User: What surface of 7,8-dihydroneopterin aldolase does this 90-residue minibinder cover?
Target: MQCEGPDVDRIILPEMPLRARVGVSAEERASEQEIFVDVELGLDLRPAGTSDDFGLTVDYEAVCEAVAAVARSRPFALIEAIAEECARVVLTAFAVEEVRVRVRKPGALRSRGVPYAAVEVLRRRG
Starting binder: GETVELLRIESLRVTAEPRESYGRRYLKVIVSADGESRVLFSEVRNLRDEYAAAFRENLDDFLREAARDPRARREAFARVEEYRAEIAAQ

This is the structural model for those sequences.
């Protein structure tokens, strides 16, 4: 699938396993469930890549921590809200031009034979 | 780092925790009220004014969400900014 946004390089942080209390019902929100979060960070990687200088790139371990902190912060009714808050914290804390966040909740539609539900948001600075 | 309670007024609670990753220092701030929490994250020595402004805008938004009393919101905002400056000076 081709990206529709500006042509920028990306850092890819795939399949972060996180614990979250998420669901429309109070019973679902009472206990932690495993979700998976993908994050793609859009920024020009040439400065860091040509200099081998950590100061010119994003600390993606810190990005993972920020995303994990959002997932742990409170119960959520919607995985859309998790995705939105993850995007917001990343754009606030890190020098990236855009962020793509995908949140997958396994087993959410098991009764329908659908193995998971997922949402994906793309958010840009500005 | 240690979680510090910066302010508690009625149902409003604000905590902060210094974090460190690869020699860079970050501040995690949690604004809570009535069982609901919101998370802010900021590199302590911000290299661009636009990121500091975004942090402050989000902090203000979360405080308005968490507390109706404007005095409590102003005090919480000031305490977060003071603490961020203290950590930055270390």
């Amino acid at each position: 699938m081709q990206c529709e946004g500006p042509d920028v390089d990306r850092i890819i942080l795939p399949e972060m396993p996180l614990r979250a209390r998420v669901g429309v019902s109070a019973e679902e929100r009472a206990s932690e469930q495993e979700i998976f979060v993908d994050v793609e960070l859009g920024l020009d990687l040439r400065p860091a890549g040509t200099s081998d200088d950590f100061g010119l790139t994003v600390d993606y371990e810190a990005v993972c921590e920020a995303v994990a902190a959002v997932a742990r912060s409170r119960p959520f009714a919607l995985i859309e809200a998790i995705a939105e808050e993850c995007a917001r914290v990343v754009l606030t804390a890190f020098a990236v031009e855009e962020v793509r966040v995908r949140v997958r909740k396994p087993g959410a539609l098991r009764s329908r034979g659908v193995p998971y539900a997922a949402v994906e948001v793309l958010r840009r600075r500005g | 780092g240690e979680t510090v309670e910066l302010l508690r007024i009625e149902s409003l609670r604000v905590t902060a925790e210094p974090r460190e990753s690869y020699g860079r220092r970050y501040l995690k701030v949690i604004v809570s009220a009535d069982g609901e929490s919101r998370v802010l994250f900021s590199e302590v020595r911000n290299l661009r004014d636009e990121y500091a402004a975004a942090f402050r805008e989000n902090l203000d938004d979360f405080l308005r969400e968490a507390a109706r009393d404007p005095r409590a919101r102003r005090e919480a905002f000031a305490r977060v900014e003071e603490y961020r400056a203290e950590i930055a000076a270390q």

Advisor: It covers two helices and neighboring loops, where nonpolar A62, A66, A69, V70 and F94 lie among charged D59, E65, R72, E85 and R88. Such names always mean target residues here, while positions belong to the binder. Every structure and binding verdict is computed, not measured. Each candidate is compared with the baseline, the best design so far.

User: Do Y to W at position 51 and N to I at position 58 destabilize association?

Advisor: Yes, predicted stability falls sharply. In the binder's first helix, tyrosine rests against A95 and R125, and asparagine hydrogen-bonds to R88 and T92. Isoleucine cannot form those side-chain bonds, but without a reliable pose the cause stays uncertain.

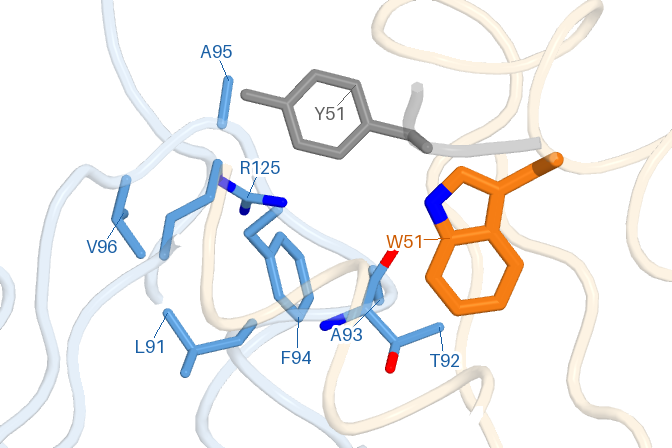
Y to W at position 51, overlaid on the baseline pose near A95 and R125, with the old side chain gray, the new orange and target residues blue. Only one of the repeated predictions is pictured each time, with dashes for its possible hydrogen bonds; some don't hold up in repeat predictions, and the text doesn't count them.

User: Do K to L at position 28, E to W at 36 and F to M at 41 compromise recognition?

Advisor: No, predicted recognition improves, making this the baseline. On strand 3, leucine packs against A69, replacing a lysine that R72 probably repels. On strand 4, methionine trades E65 contact for A62, while position 36 still only grazes R74. No replacement can take sole credit.

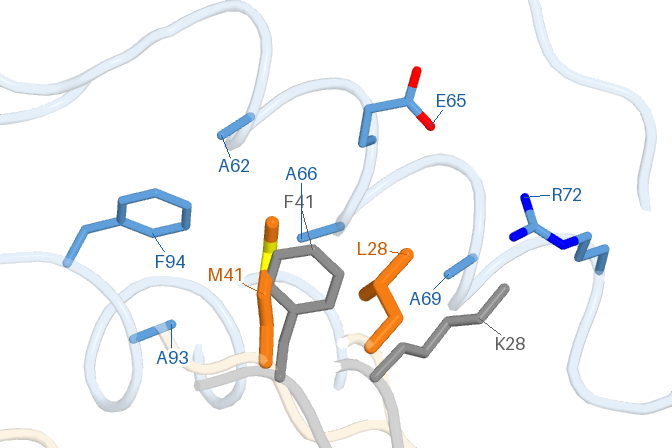
F to M at position 41 and K to L at 28, near A62, A69 and R72.

User: Would a candidate with W to E at position 36 and V to L at 39 beat the baseline?

Advisor: Probably not; it would fall far short. Glutamate makes no lasting contact. Leucine keeps valine's packing against A69, V70 and V89 but loses a backbone hydrogen bond to R88, so extra bulk may displace strand 4.

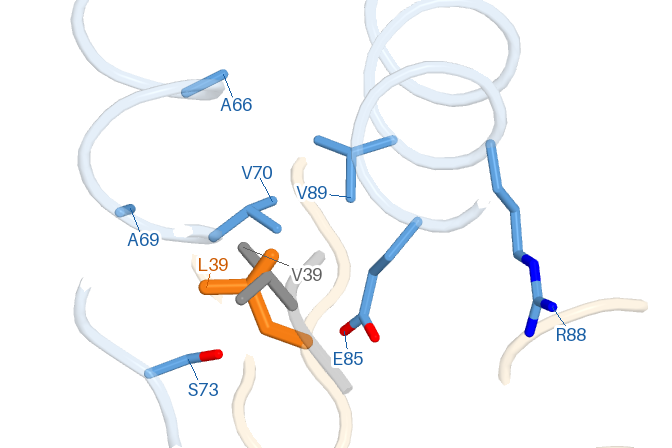
V to L at position 39, near A69, V70, R88 and V89.

User: Do E to Q at position 17 and S to P at 21 destabilize association?

Advisor: Yes, modelled association is much less stable, with no dependable pose. These strand 2 replacements remove the charge that pairs with R72 and the hydroxyl available to D59. Either could matter.

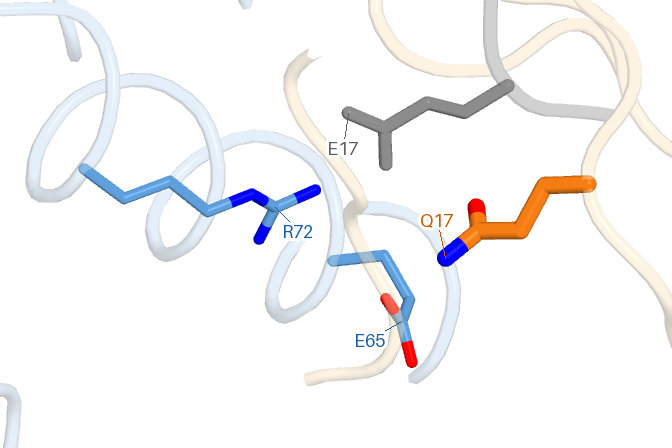
E to Q at position 17, overlaid on the baseline pose near E65 and R72.

User: Do R to K at position 24 and L to N at 28 compromise recognition?

Advisor: Yes, severely, in the prediction. Arginine packs against F54 and hydrogen-bonds to its backbone, whereas lysine hardly reaches it. Asparagine gives up A69 packing for a hydrogen bond to E65, possibly a poor exchange beside a nonpolar patch.

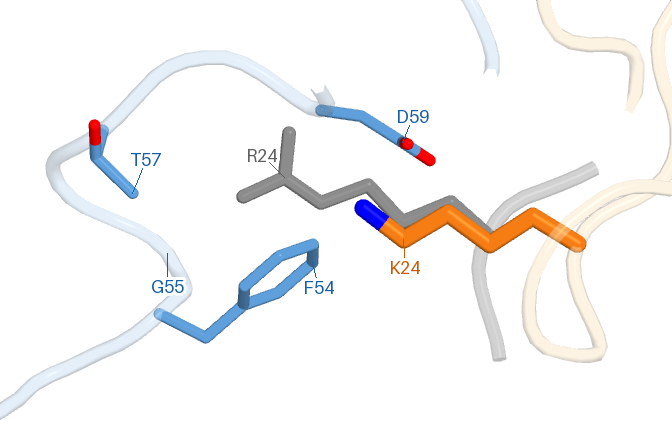
R to K at position 24, near F54 and D59.

User: Would L to I at position 28, I to V at 30 and S to P at 37 outdo the baseline?

Advisor: Probably not; predicted binding is far weaker. Position 28 still meets A69, but the shorter valine loses S73. Proline, lacking both hydroxyl and backbone NH, drops serine's hydrogen bonds to S73 and R74, which may contribute.

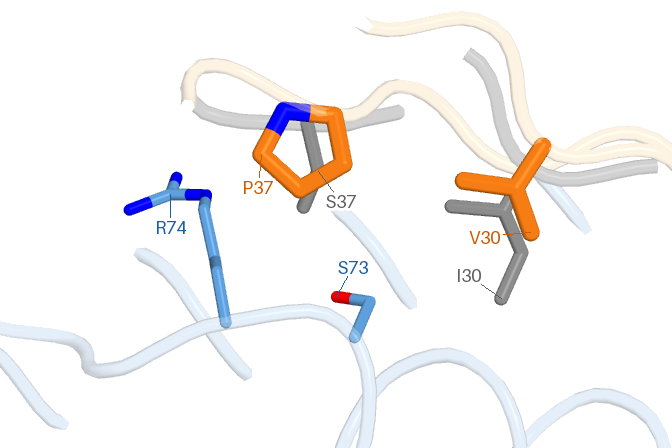
S to P at position 37 and I to V at 30, near S73 and R74.

User: Does R to I at position 19 destabilize association?

Advisor: No, predicted stability rises, and this becomes the baseline. Isoleucine retains packing against E65 without arginine's salt bridge. Removing a positive charge beside R72, and placing a branched residue suited to strands, plausibly outweighs that loss.

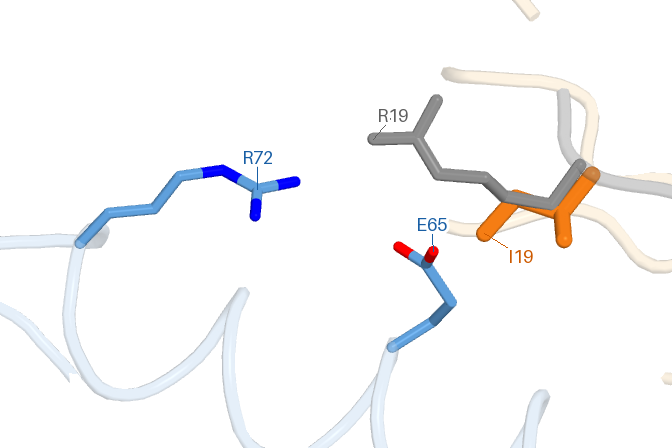
R to I at position 19, near E65 and R72.

User: Do E to Q at position 17 and Y to T at 26 compromise recognition?

Advisor: Yes, modelled recognition suffers greatly. Glutamine forfeits the R72 salt bridge. Threonine on strand 3 seems too short to reproduce tyrosine's D59 hydrogen bond, and only brushes A62.

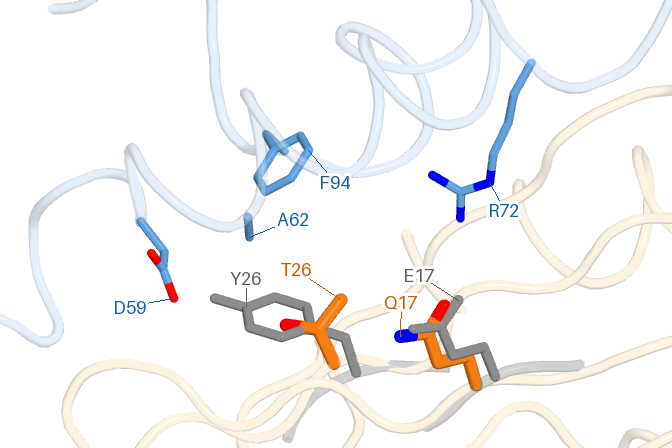
Y to T at position 26 and E to Q at 17, near D59, A62 and R72.

User: Would L to I at position 40 and F to P at 62 beat the baseline?

Advisor: Probably not; it would trail badly. Position 40 loses a marginal touch on V89. Proline removes the ring lying against R88 and may also distort the binder's helix.

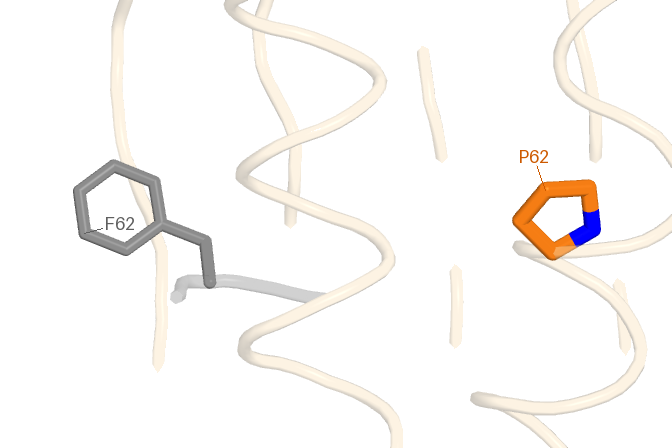
F to P at position 62, with the old binder overlaid on the new pose and no target residue close enough to draw.

User: Does Y to H at position 51 destabilize association?

Advisor: No, computed stability is about the same, and the baseline stays. Histidine loses tyrosine's packing against F94 and A95, suggesting those contacts contribute little.

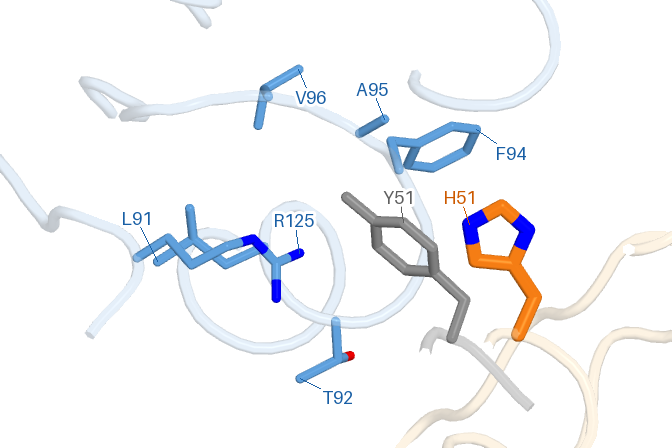
Y to H at position 51, near F94 and A95.

User: Do S to D at position 37 and M to W at 41 compromise recognition?

Advisor: Yes, the predicted loss is large. Aspartate trades the S73 hydrogen bond for a backbone bond to R74, and tryptophan contacts A93 instead of A62. Position 17 also loses its R72 salt bridge, perhaps because the larger ring shifts the sheet.

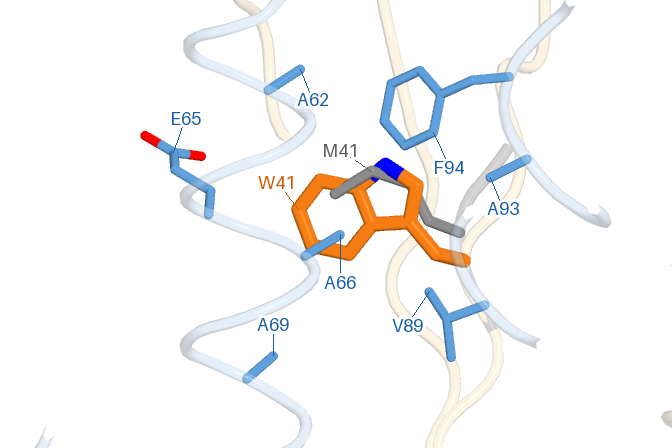
M to W at position 41, near A62, A66, A93 and F94.

User: Would Y to L at position 22 surpass the baseline?

Advisor: Probably not; expected binding is much weaker. This loop tyrosine spans F54, D59 and E61, whereas leucine touches only D59. Position 24 loses F54 too, so reaching that ring seems important.

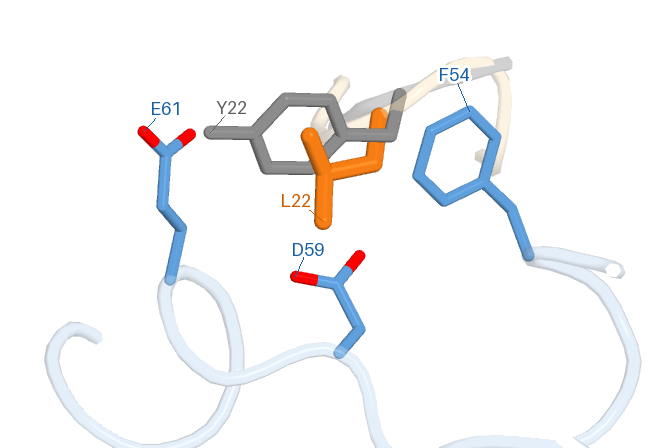
Y to L at position 22, near F54, D59 and E61.

User: Do L to T at position 28 and F to W at 62 destabilize association?

Advisor: Yes, predicted stability declines. Tryptophan preserves packing against R88, but the smaller, more polar threonine scarcely meets A69, making it the likelier cause.

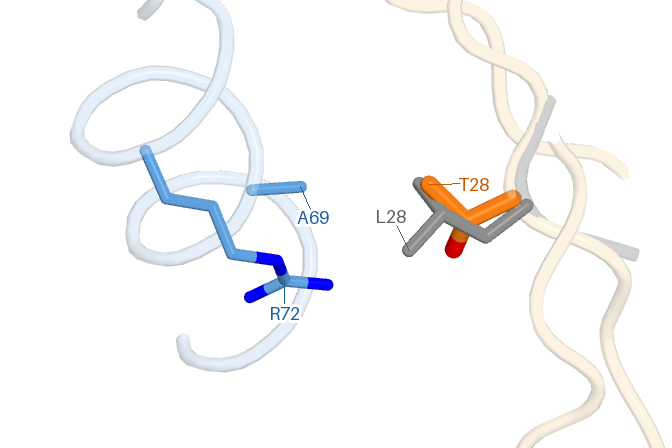
L to T at position 28, near A69 and R72.

User: Do Y to R at position 22 and R to H at 24 compromise recognition?

Advisor: No, modelled recognition is essentially unaffected, so the baseline stands. Arginine covers the same residues as tyrosine, adding an E61 salt bridge and a Y60 hydrogen bond. Histidine retains F54 packing without the backbone bond. These changes may offset each other.

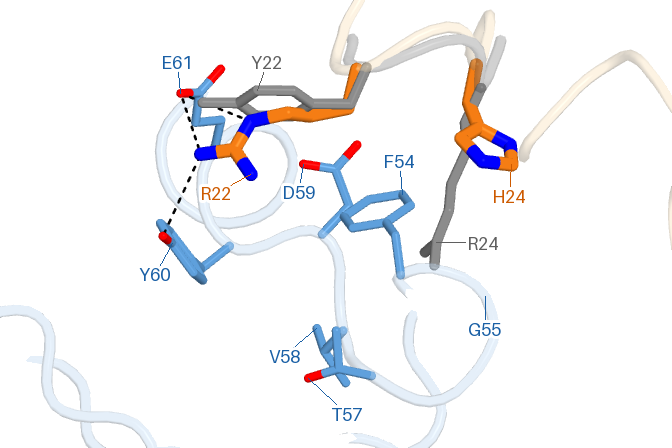
Y to R at position 22 and R to H at 24, near F54, Y60 and E61.

User: Would M to F at position 41 beat the baseline?

Advisor: Probably not; they would be about even, and methionine stays. Both cover A62, E65, A66 and F94, with phenylalanine adding A93. This suggests the earlier three-replacement gain owes little to methionine.

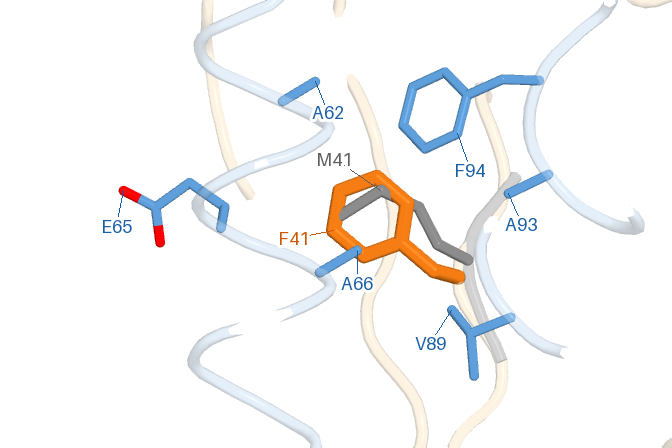
M to F at position 41, near A62, A66 and F94.

User: Do E to R at position 17, S to G at 21 and L to A at 40 destabilize association?

Advisor: Yes, predicted stability drops steeply, and no trustworthy pose emerges. Arginine could repel R72, glycine lacks serine's hydroxyl for D59, and alanine shrinks a side chain near V89. Their effects cannot be separated.

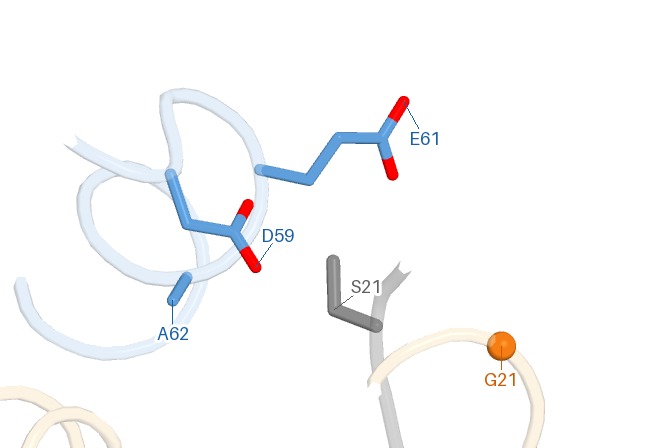
S to G at position 21, overlaid on the baseline pose near D59, E61 and A62.

User: Do Y to F at position 22 and D to R at 60 compromise recognition?

Advisor: No, computed recognition improves, giving a new baseline. Phenylalanine keeps F54, D59 and E61 packing without a hydroxyl, while helical position 60 has no persistent target contact before or after. The contacts leave the gain unexplained.

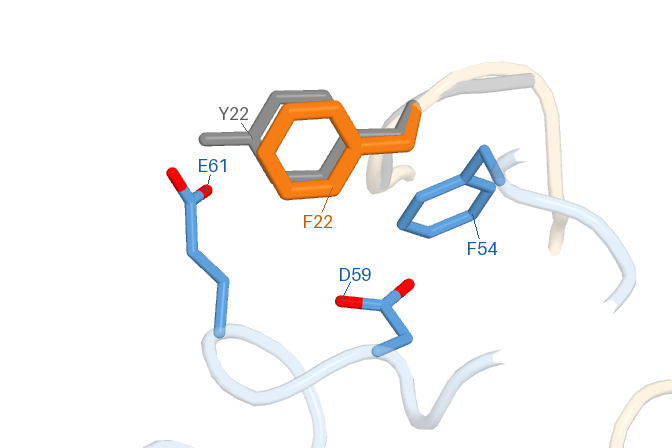
Y to F at position 22, near F54, D59 and E61.

User: Would R to E at position 38 outdo the baseline?

Advisor: Probably not; it would fall far short. Arginine sits near the like charges of R74 and R88, and glutamate does gain an R88 salt bridge. However, it now faces negative E85, whose repulsion may outweigh that bridge. Position 51 also loses its packing.

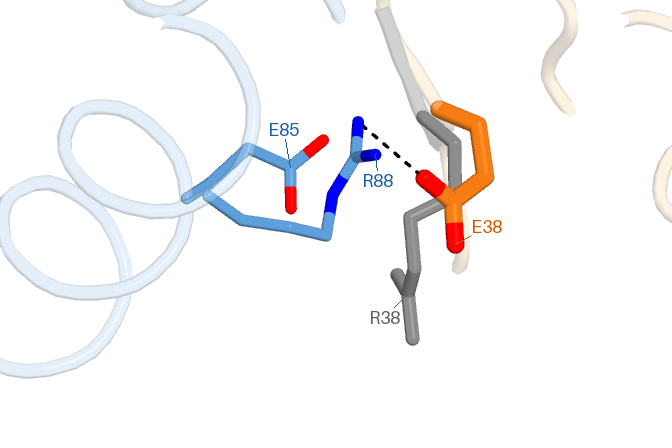
R to E at position 38, near E85 and R88.

User: Which design comes out best?

Advisor: The last baseline has a confidently modelled interface and is predicted to bind far better than the start. It carries R to I at position 19, Y to F at 22, K to L at 28, E to W at 36, F to M at 41 and D to R at 60.
Final binder: GETVELLRIESLRVTAEPIESFGRRYLLVIVSADGWSRVLMSEVRNLRDEYAAAFRENLRDFLREAARDPRARREAFARVEEYRAEIAAQ

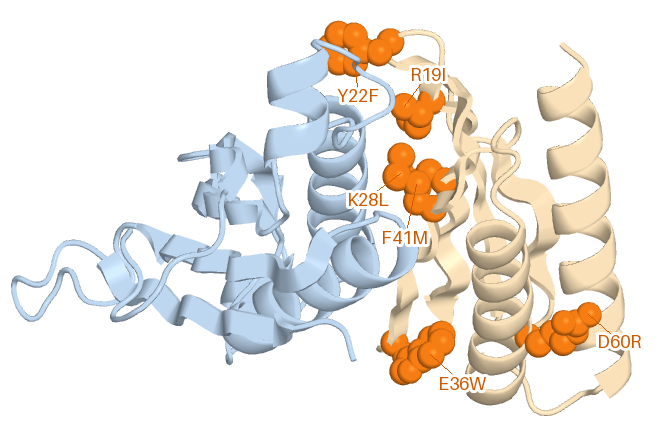
The final complex, with the target pale blue, the binder pale orange and side chains differing from the start as orange spheres.

User: What does this target want from a binder?

Advisor: The predictions favor a nonpolar sheet face over the target's helices: isoleucine at position 19, leucine at 28, valine at 39, and methionine or phenylalanine at 41. Position 22 favors a side chain spanning F54 to E61, aromatic or possibly arginine.

Around that face, they favor keeping glutamate at position 17 for R72, serine at 21 and tyrosine at 26 for D59, serine at 37 for S73 and R74, and phenylalanine at 62 for R88, though these are only tested alongside other replacements.

They disfavor positive charge near R72, leucine at position 22, glutamate at 38 and, less certainly, prolines in the contacting strands or helix. A new salt bridge needs weighing against every charge around it.